Engineer: The target is a bacterial protein of the PF04237 family: MSDHISVPETILSKLRLICLDLPEAYEEQAWIGIRWCIKKKNFAHVLMLQNGYPPAYAKASGLEGIACLLTFRFSPKKMDVSRFKQYPFFKPVWWEDIIGLVIDDSIDWEELEVLLKESYCQLAPKKLAEMVEGS

The starting binder is a nanobody: EVQLVESGGGLVQAGGSLRLSCAASGFTYKTLLDGWYRQAPGKQRVVVASIDNDGGTYYPDSVKGRFTISRDNAKNTVYLQMNSLKPEDTAVYYCAKIVIRGGNTKDHWGQGTQVTVSS

This is the structural model for those sequences.
């Protein structure tokens, strides 16, 4: 199976609606999948896990099959909350303040919007972060 | 800043072999993944081999058993041994190094090397 599976357009459209509505945010094609950035820093990255690739994501998520994975910035203090230690969340081991999420049909998009705004605000210049927090 | 230079591409008859090399120079950020990717005309760039920080490897079914990735950390070089080549393996081959930087991953790419497999 040589064909690479792309992130489903329905998921990508919803992520674009959230991420590109943020001030000065922009999209990049990544080594796998799509990422959204502010001032050259990645605040969200969506990709497809397929047949154990990428292996670091397969290991971190504990998944072997096809899955849509999203990573974003997340406060280490919030990682003590038990729900964020459980499916659909997973913890990438390569950085303290990022979290992973398995996106499927059951995802709460309103909650995800809040989480992605928080991720953006951790990286954005203070002026831009205040615009997002005040709206 | 890491720079990647591929070598070893060229023209080869079907059934033949080629060995690609990817020499890395520059900075010392922690590597998440080294990989080889290919892009055929009119198609998307796709992975054909990867090797992670633990030495674990991945190959898609289309090349499994024919392609082998290896890494020489002393030389900062990653290799792709390609055996039993088929015309459908014709593509520009890119090496990539995915590093951990600033709380996320950053990808670095070589310029690409053409591999052409004639029937």
């Amino acid at each position: 199976m040589s064909d690479h599976i792309s992130v489903p357009e329905t998921i990508l459209s919803k992520l674009r609606l959230i991420c590109l509505d943020l001030p000065e945010a922009y999209e990049e094609q990544a080594w796998i999948g799509i990422r959204w950035c502010i001032k050259k820093k990645n605040f969200a990255h969506v990709l497809m896990l397929q047949n154990g690739y990428p292996p670091a994501y397969a290991k971190a998520s504990g998944l072997e099959g096809i899955a849509c994975l999203l990573t974003f910035r997340f406060s280490p203090k919030k990682m003590d909350v038990s729900r964020f230690k459980q499916y659909p969340f997973f913890k990438p081991v390569w950085w303290e303040d990022i979290i992973g999420l398995v996106i499927d049909d059951s995802i709460d998009w309103e909650e995800l919007e809040v989480l992605l705004k928080e991720s953006y605000c951790q990286l954005a210049p203070k002026k831009l972060a205040e615009m997002v927090e005040g709206s | 800043e890491v720079q990647l230079v591929e070598s070893g591409g060229g023209l080869v008859q079907a059934g033949g072999s080629l060995r690609l090399s990817c020499a890395a120079s520059g900075f010392t950020y922690k590597t998440l993944l080294d990989g080889w990717y290919r892009q055929a005309p009119g198609k998307q760039r796709v992975v054909v081999a990867s090797i992670d920080n633990d030495g674990g490897t991945y190959y898609p079914d289309s090349v499994k058993g024919r392609f082998t990735i290896s890494r020489d950390n002393a030389k900062n070089t990653v290799y792709l041994q390609m055996n039993s080549l088929k015309p459908e393996d014709t593509a520009v081959y890119y090496c990539a190094k995915i590093v951990i930087r600033g709380g996320n991953t950053k990808d670095h790419w070589g310029q690409g090397t053409q591999v052409t497999v004639s029937s």

Where do they meet?

Analyst: Numbering each chain sequentially, the binder's CDR3 lies against target Trp31, Arg35, Asn42, Arg73, Trp94 and Trp95. CDR1 also reaches Trp31 and Trp94, while CDR2 and nearby framework cover target Tyr53, Pro55 and Lys59. All structures and binding outcomes here are computed, with no confirmation by measurement. Each variant is compared with its parent, the best design so far.

Engineer: Binder Ser50, in CDR2, grazes target Tyr53. Does the Ser50 to Asp variant improve on the parent?

Analyst: No, predicted binding declines. Asp50 packs and hydrogen-bonds with Tyr53, but binder Leu32 loses target Trp94 and binder Thr105 loses its bond to target Trp31. Those losses may outweigh the gain.

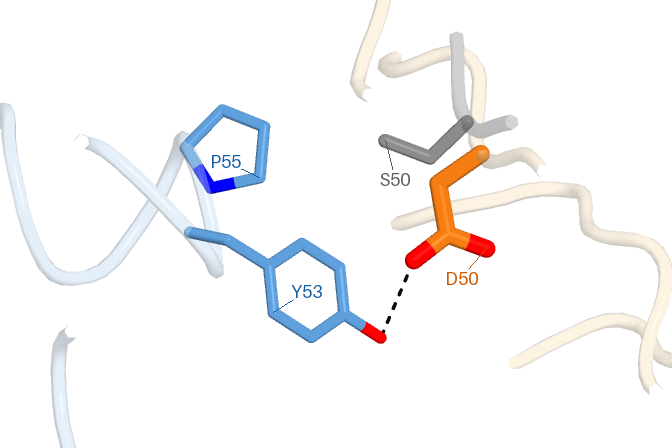
Ser50 to Asp, with the old side chain gray, the new one orange, and target Tyr53 and Pro55 blue. Only one of the repeated predictions is pictured each time, with dashes for its possible hydrogen bonds; the discussion ignores those that don't recur across predictions.

Engineer: CDR3's Asp107 lies against target Trp31, hydrogen-bonds to its backbone and forms a salt bridge with target Arg35. Does Asp107 to Trp improve binding?

Analyst: No, it makes predicted binding far worse, and no reliable pose emerges. Losing the carboxylate and adding bulk could both contribute.

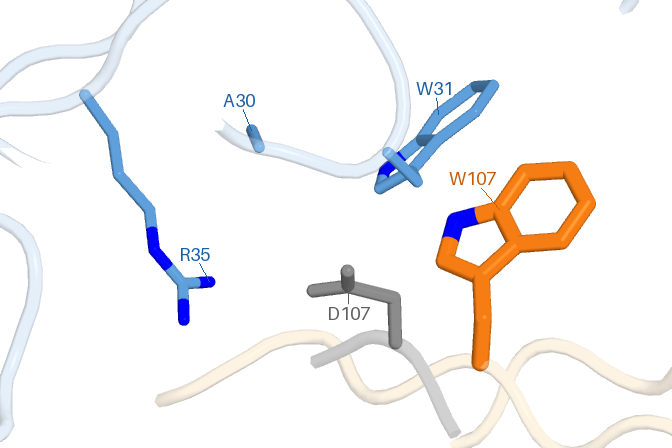
Asp107 to Trp, with target Ala30, Trp31 and Arg35.

Engineer: CDR2's Tyr58 rests on target Tyr53, and CDR3's Thr105 hydrogen-bonds to target Trp31 and Asn42. What is the impact of Tyr58 to Ile with Thr105 to Ile?

Analyst: Computed binding strength is about the same. Ile58 touches target Gly52, Tyr53 and Pro55. Ile105 keeps the backbone bond to Asn42 and trades the Trp31 bond for target Trp94 and Trp95, while binder Ile100 loses Trp95. Gains and losses may cancel.

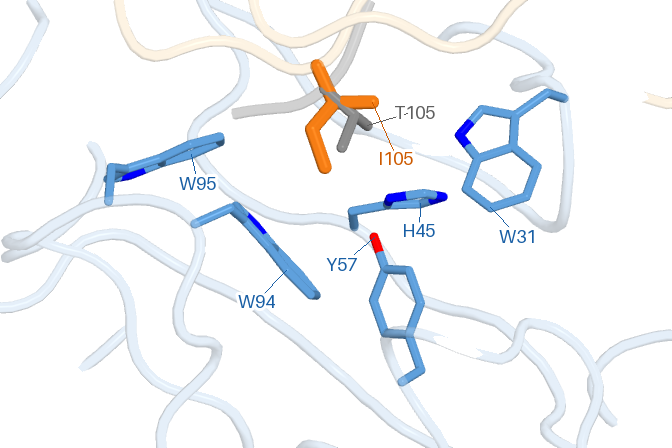
Thr105 to Ile, with target Trp31, Trp94 and Trp95.

Engineer: CDR3's Ile98 sits against target Trp31. Is Ile98 to Ser an upgrade?

Analyst: No, it's a large predicted downgrade, with no dependable pose. A small polar side chain probably cannot replace hydrophobic contact with the indole ring.

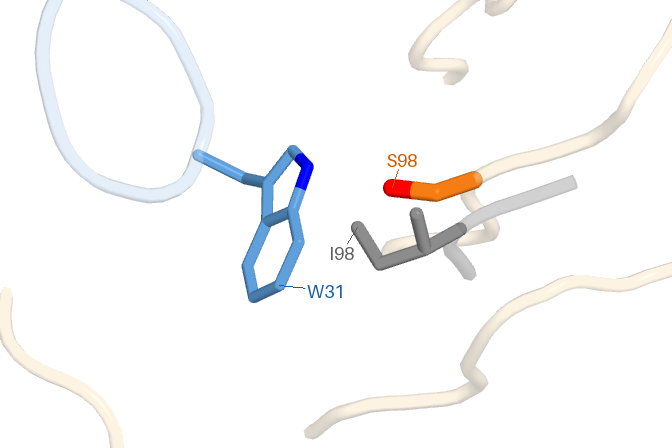
Ile98 to Ser, with target Trp31.

Engineer: Binder Thr105 still bonds to target Trp31 and Asn42. Does the Thr105 to Leu variant bind better than the parent?

Analyst: Yes, predicted binding improves, and this becomes the parent. Leu105 gives up both bonds and leans on target Trp94, while the backbone bond to target Arg73 moves from binder Gly102 to Gly103. Leucine's shape and hydrophobicity may suit these aromatic surroundings.

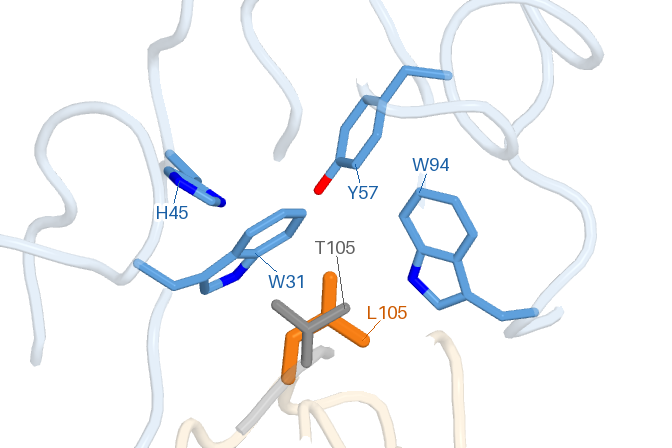
Thr105 to Leu, with target Trp31, Tyr57 and Trp94.

Engineer: In this parent, CDR2's Asp52 only brushes target Pro55, and CDR3's Lys106 hardly reaches target Lys40. Does Asp52 to Ser with Lys106 to Arg improve binding?

Analyst: No, modelled binding is worse. Ser52 still only brushes Pro55. Arg106 forms a salt bridge with target Glu28 but sits near target Arg35. Repulsion there may hurt, as may removing the aspartate, but the two changes aren't separated.

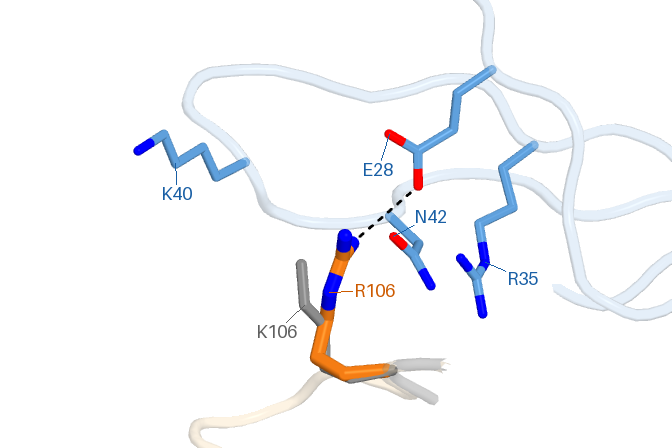
Lys106 to Arg, with target Glu28, Arg35 and Lys40.

Engineer: Binder Ser50 skims target Tyr53, and binder Asp107 holds target Trp31 and Arg35. What do Ser50 to Ile and Asp107 to Ile do together?

Analyst: Predicted binding strength falls sharply, and the pose is uncertain. I suspect the loss of Asp107's polar bonds, though Ile50 could contribute.

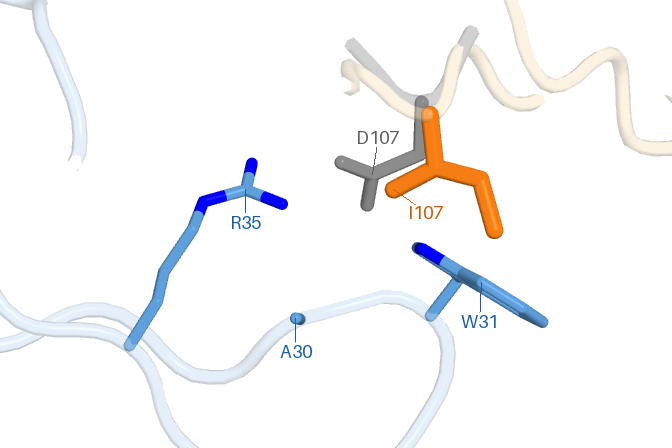
Asp107 to Ile laid onto the parent's pose, with target Ala30, Trp31 and Arg35.

Engineer: Back at binder Ile98, against target Trp31, is Ile98 to Thr an upgrade?

Analyst: No, it's a large computed downgrade. Thr98 still contacts Trp31, though binder Asn104 loses a hydrogen bond to target Arg73. As with serine, a hydroxyl seems poorly suited to this spot.

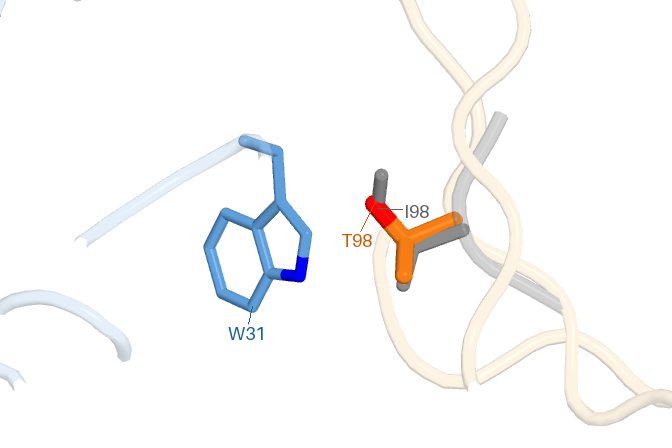
Ile98 to Thr, with target Trp31.

Engineer: At that same contact, does the Ile98 to Val variant improve on the parent?

Analyst: No, predicted binding is on a par, so Ile98 stays. Val98 keeps the contact with target Trp31. Valine and threonine have similar shapes, which suggests that being nonpolar matters more here than exact size.

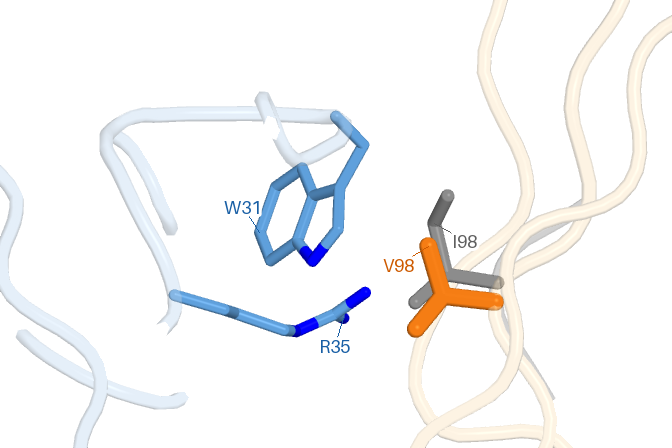
Ile98 to Val, with target Trp31 and Arg35.

Engineer: Binder Asp52 has only a glancing contact with target Pro55. Does Asp52 to Leu improve binding?

Analyst: No, the prediction is roughly neutral. Leu52 settles against target Pro55 and Ala56, and binder Ser50 and Tyr58 also gain Pro55. The contacts don't explain why this brings no benefit.

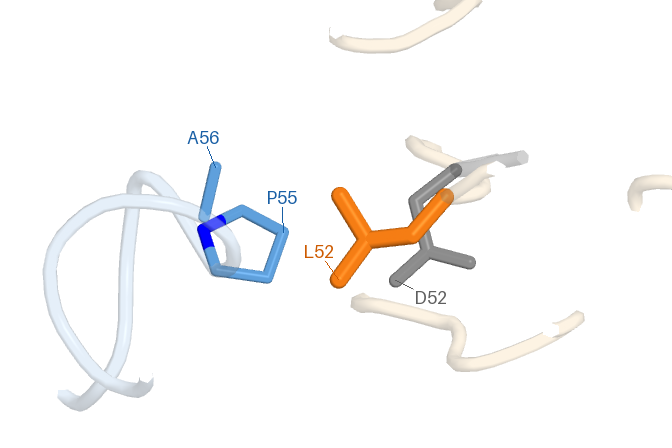
Asp52 to Leu, with target Pro55 and Ala56.

Engineer: Binder Leu105 leans on target Trp94. What is the impact of Leu105 to Ile?

Analyst: Expected binding strength decreases, although Ile105 keeps Trp94 and adds target Trp95 and a backbone bond to target Arg35. Isoleucine and threonine both branch next to the backbone, which may fit this loop less well than leucine does.

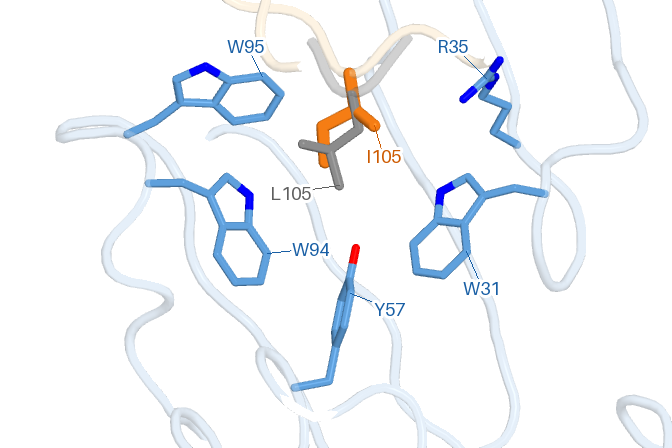
Leu105 to Ile, with target Arg35, Trp94 and Trp95.

Engineer: With binder Ser50 just reaching target Tyr53, and binder Asp107 bonded to target Trp31 and Arg35, is Ser50 to Asp plus Asp107 to Ser an upgrade?

Analyst: No, it's a steep predicted downgrade. Asp50 meets target Tyr53 and Pro55, but Ser107 makes neither bond, and binder framework residue Trp109 loses Trp31. That weakened patch is a likely cause, though Asp50 alone is also unfavorable in the starting design.

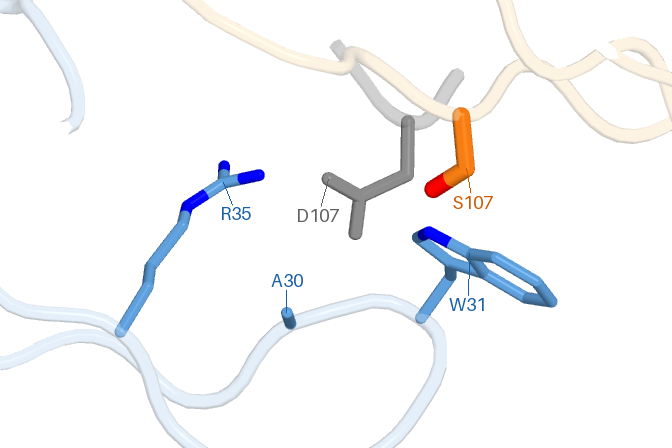
Asp107 to Ser, with target Ala30, Trp31 and Arg35.

Engineer: Binder Tyr58 contacts target Asn51 and Tyr53, and CDR3's Gly102 grazes target Trp95. Does the variant with Tyr58 to Phe and Gly102 to Phe bind better?

Analyst: No, computed binding declines. Phe58 adds target Pro55, while Phe102 only skims target Arg73 and Trp95. The loop may lose glycine's flexibility for little return, but either change could be responsible.

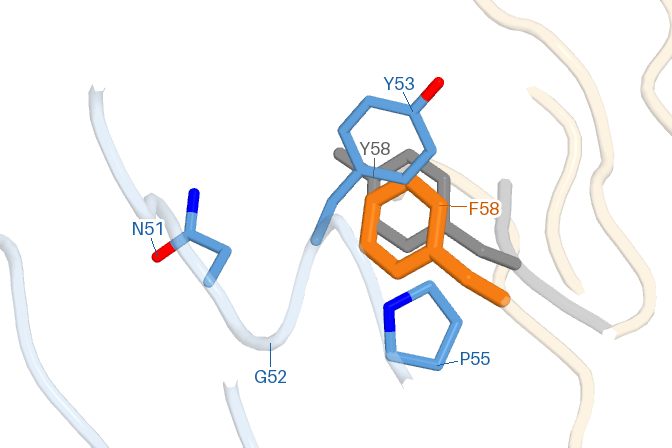
Tyr58 to Phe, with target Asn51, Tyr53 and Pro55.

Engineer: Take binder Ser50 again, near target Tyr53, and binder Asp107, on target Trp31 and Arg35. Does Ser50 to Val with Asp107 to Pro improve binding?

Analyst: No, it makes predicted binding far worse, and the pose shifts. Val50 contacts target Tyr53 and Pro55. Pro107 touches Trp31, but the hydrogen bond and salt bridge are gone, along with binder Trp109's contact. Packing alone apparently cannot replace them.

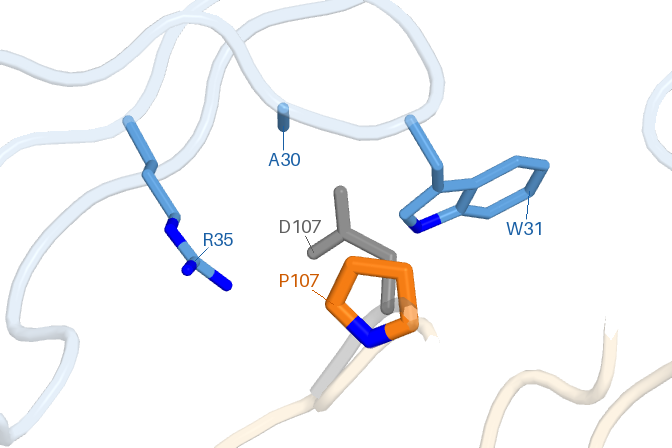
Asp107 to Pro, with target Ala30, Trp31 and Arg35.

Engineer: CDR1's Leu33 lies against target Trp31 and Pro55, while CDR2's Gly56 has no consistent contact. What is the impact of Leu33 to Glu with Gly56 to Asp?

Analyst: Predicted binding strength increases, and both changes pass into the parent. Glu33 hydrogen-bonds to target Tyr53, Asp56 forms a salt bridge with target Lys59, and binder Leu105 gains Trp31. Each acid finds a polar partner, which plausibly helps, but neither can be credited alone.

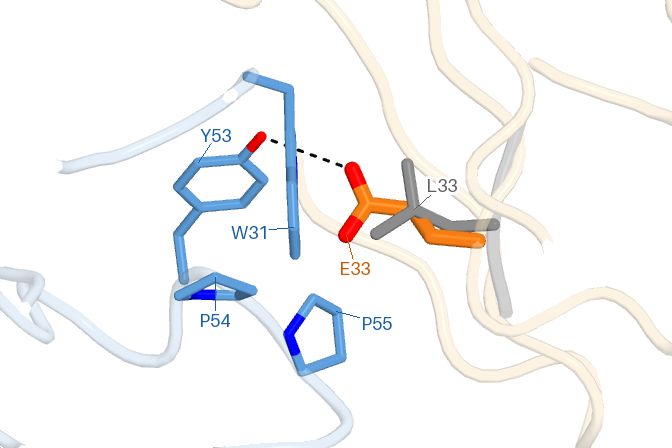
Leu33 to Glu, with target Trp31, Tyr53 and Pro55.

Engineer: CDR1's Leu32 spans target Trp31, Ala56 and Trp94. Is Leu32 to Val an upgrade?

Analyst: No, it's a modelled downgrade. Val32 keeps only Trp94, and binder Glu33 loses its bond to target Tyr53. Valine is probably too short to bridge the patch.

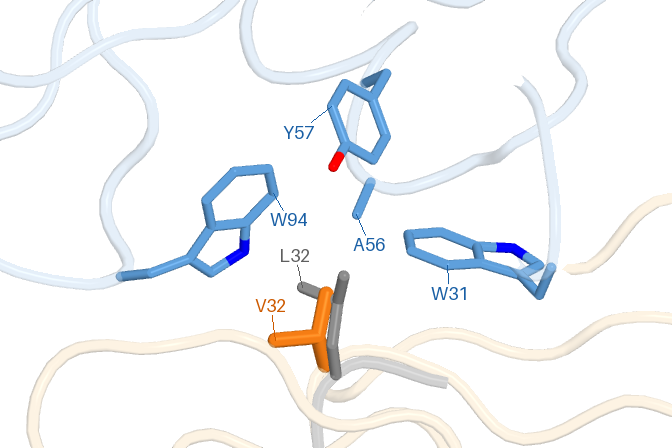
Leu32 to Val, with target Trp31, Ala56 and Trp94.

Engineer: CDR3's Asn104 touches target Lys41 and Asn42, and hydrogen-bonds to the Asn42 backbone and target Arg73. Does the Asn104 to Glu variant improve on the parent?

Analyst: No, predicted binding declines. Glu104 keeps Lys41 and forms a salt bridge with Arg73, but loses Asn42. An amide can both donate and accept hydrogen bonds, which may be worth more here than a charge.

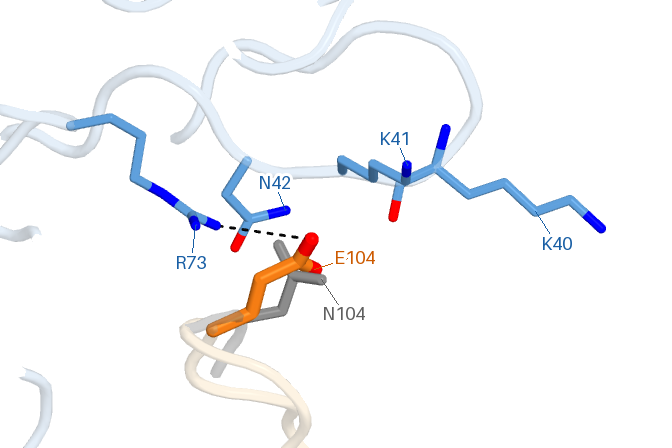
Asn104 to Glu, with target Lys41, Asn42 and Arg73.

Engineer: Binder Ser50 now rests on target Tyr53, and binder Asp107 still holds target Trp31 and Arg35. Does Ser50 to Gly with Asp107 to Leu improve binding?

Analyst: No, computed binding is far worse. Gly50 loses Tyr53, as does binder Glu33. Leu107 touches Trp31 without either polar bond, and binder Trp109 loses that ring. The missing carboxylate is again the likely cause, though Gly50 may share the blame.

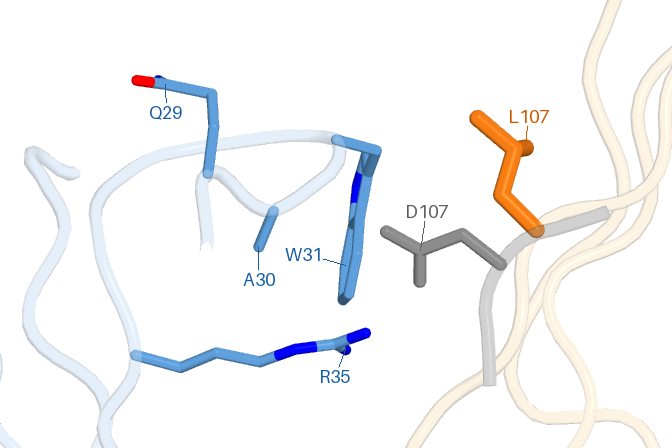
Asp107 to Leu, with target Ala30, Trp31 and Arg35.

Engineer: Which design is best overall?

Analyst: The one carrying Leu33 to Glu, Gly56 to Asp and Thr105 to Leu. It is predicted to bind far better than the start, with a confidently modelled interface: EVQLVESGGGLVQAGGSLRLSCAASGFTYKTLEDGWYRQAPGKQRVVVASIDNDGDTYYPDSVKGRFTISRDNAKNTVYLQMNSLKPEDTAVYYCAKIVIRGGNLKDHWGQGTQVTVSS

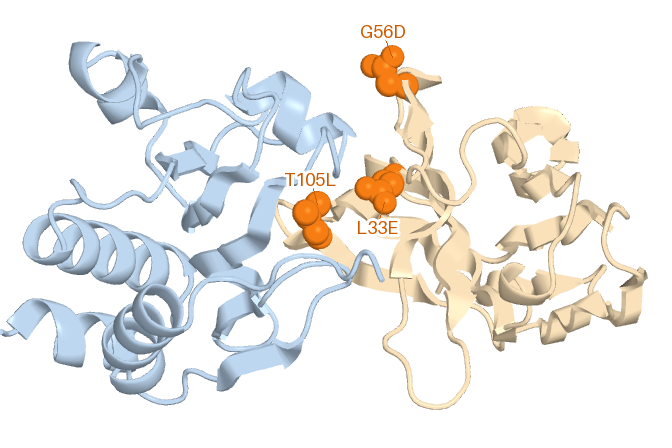
The final complex, with the target pale blue, the binder pale orange and the side chains that differ from the start as orange spheres.

Engineer: So what does this target want from a binder?

Analyst: The predictions favor hydrophobic cover for target Trp31 and Trp94: on the binder, leucine at 32 and 105, and isoleucine or valine at 98. Beside these they favor binder Asp107, which links the Trp31 backbone to target Arg35; every variant lacking it fares far worse. Binder Asn104 suits target Asn42 and Arg73, and acids at binder 33 and 56, taken together, suit target Tyr53 and Lys59.

On the binder, they argue against a hydroxyl at 98, a shorter side chain at 32, branching next to the backbone at 105, and an acid at 50 or 104. An added contact or salt bridge does not reliably improve predicted binding, especially when it displaces an existing bond.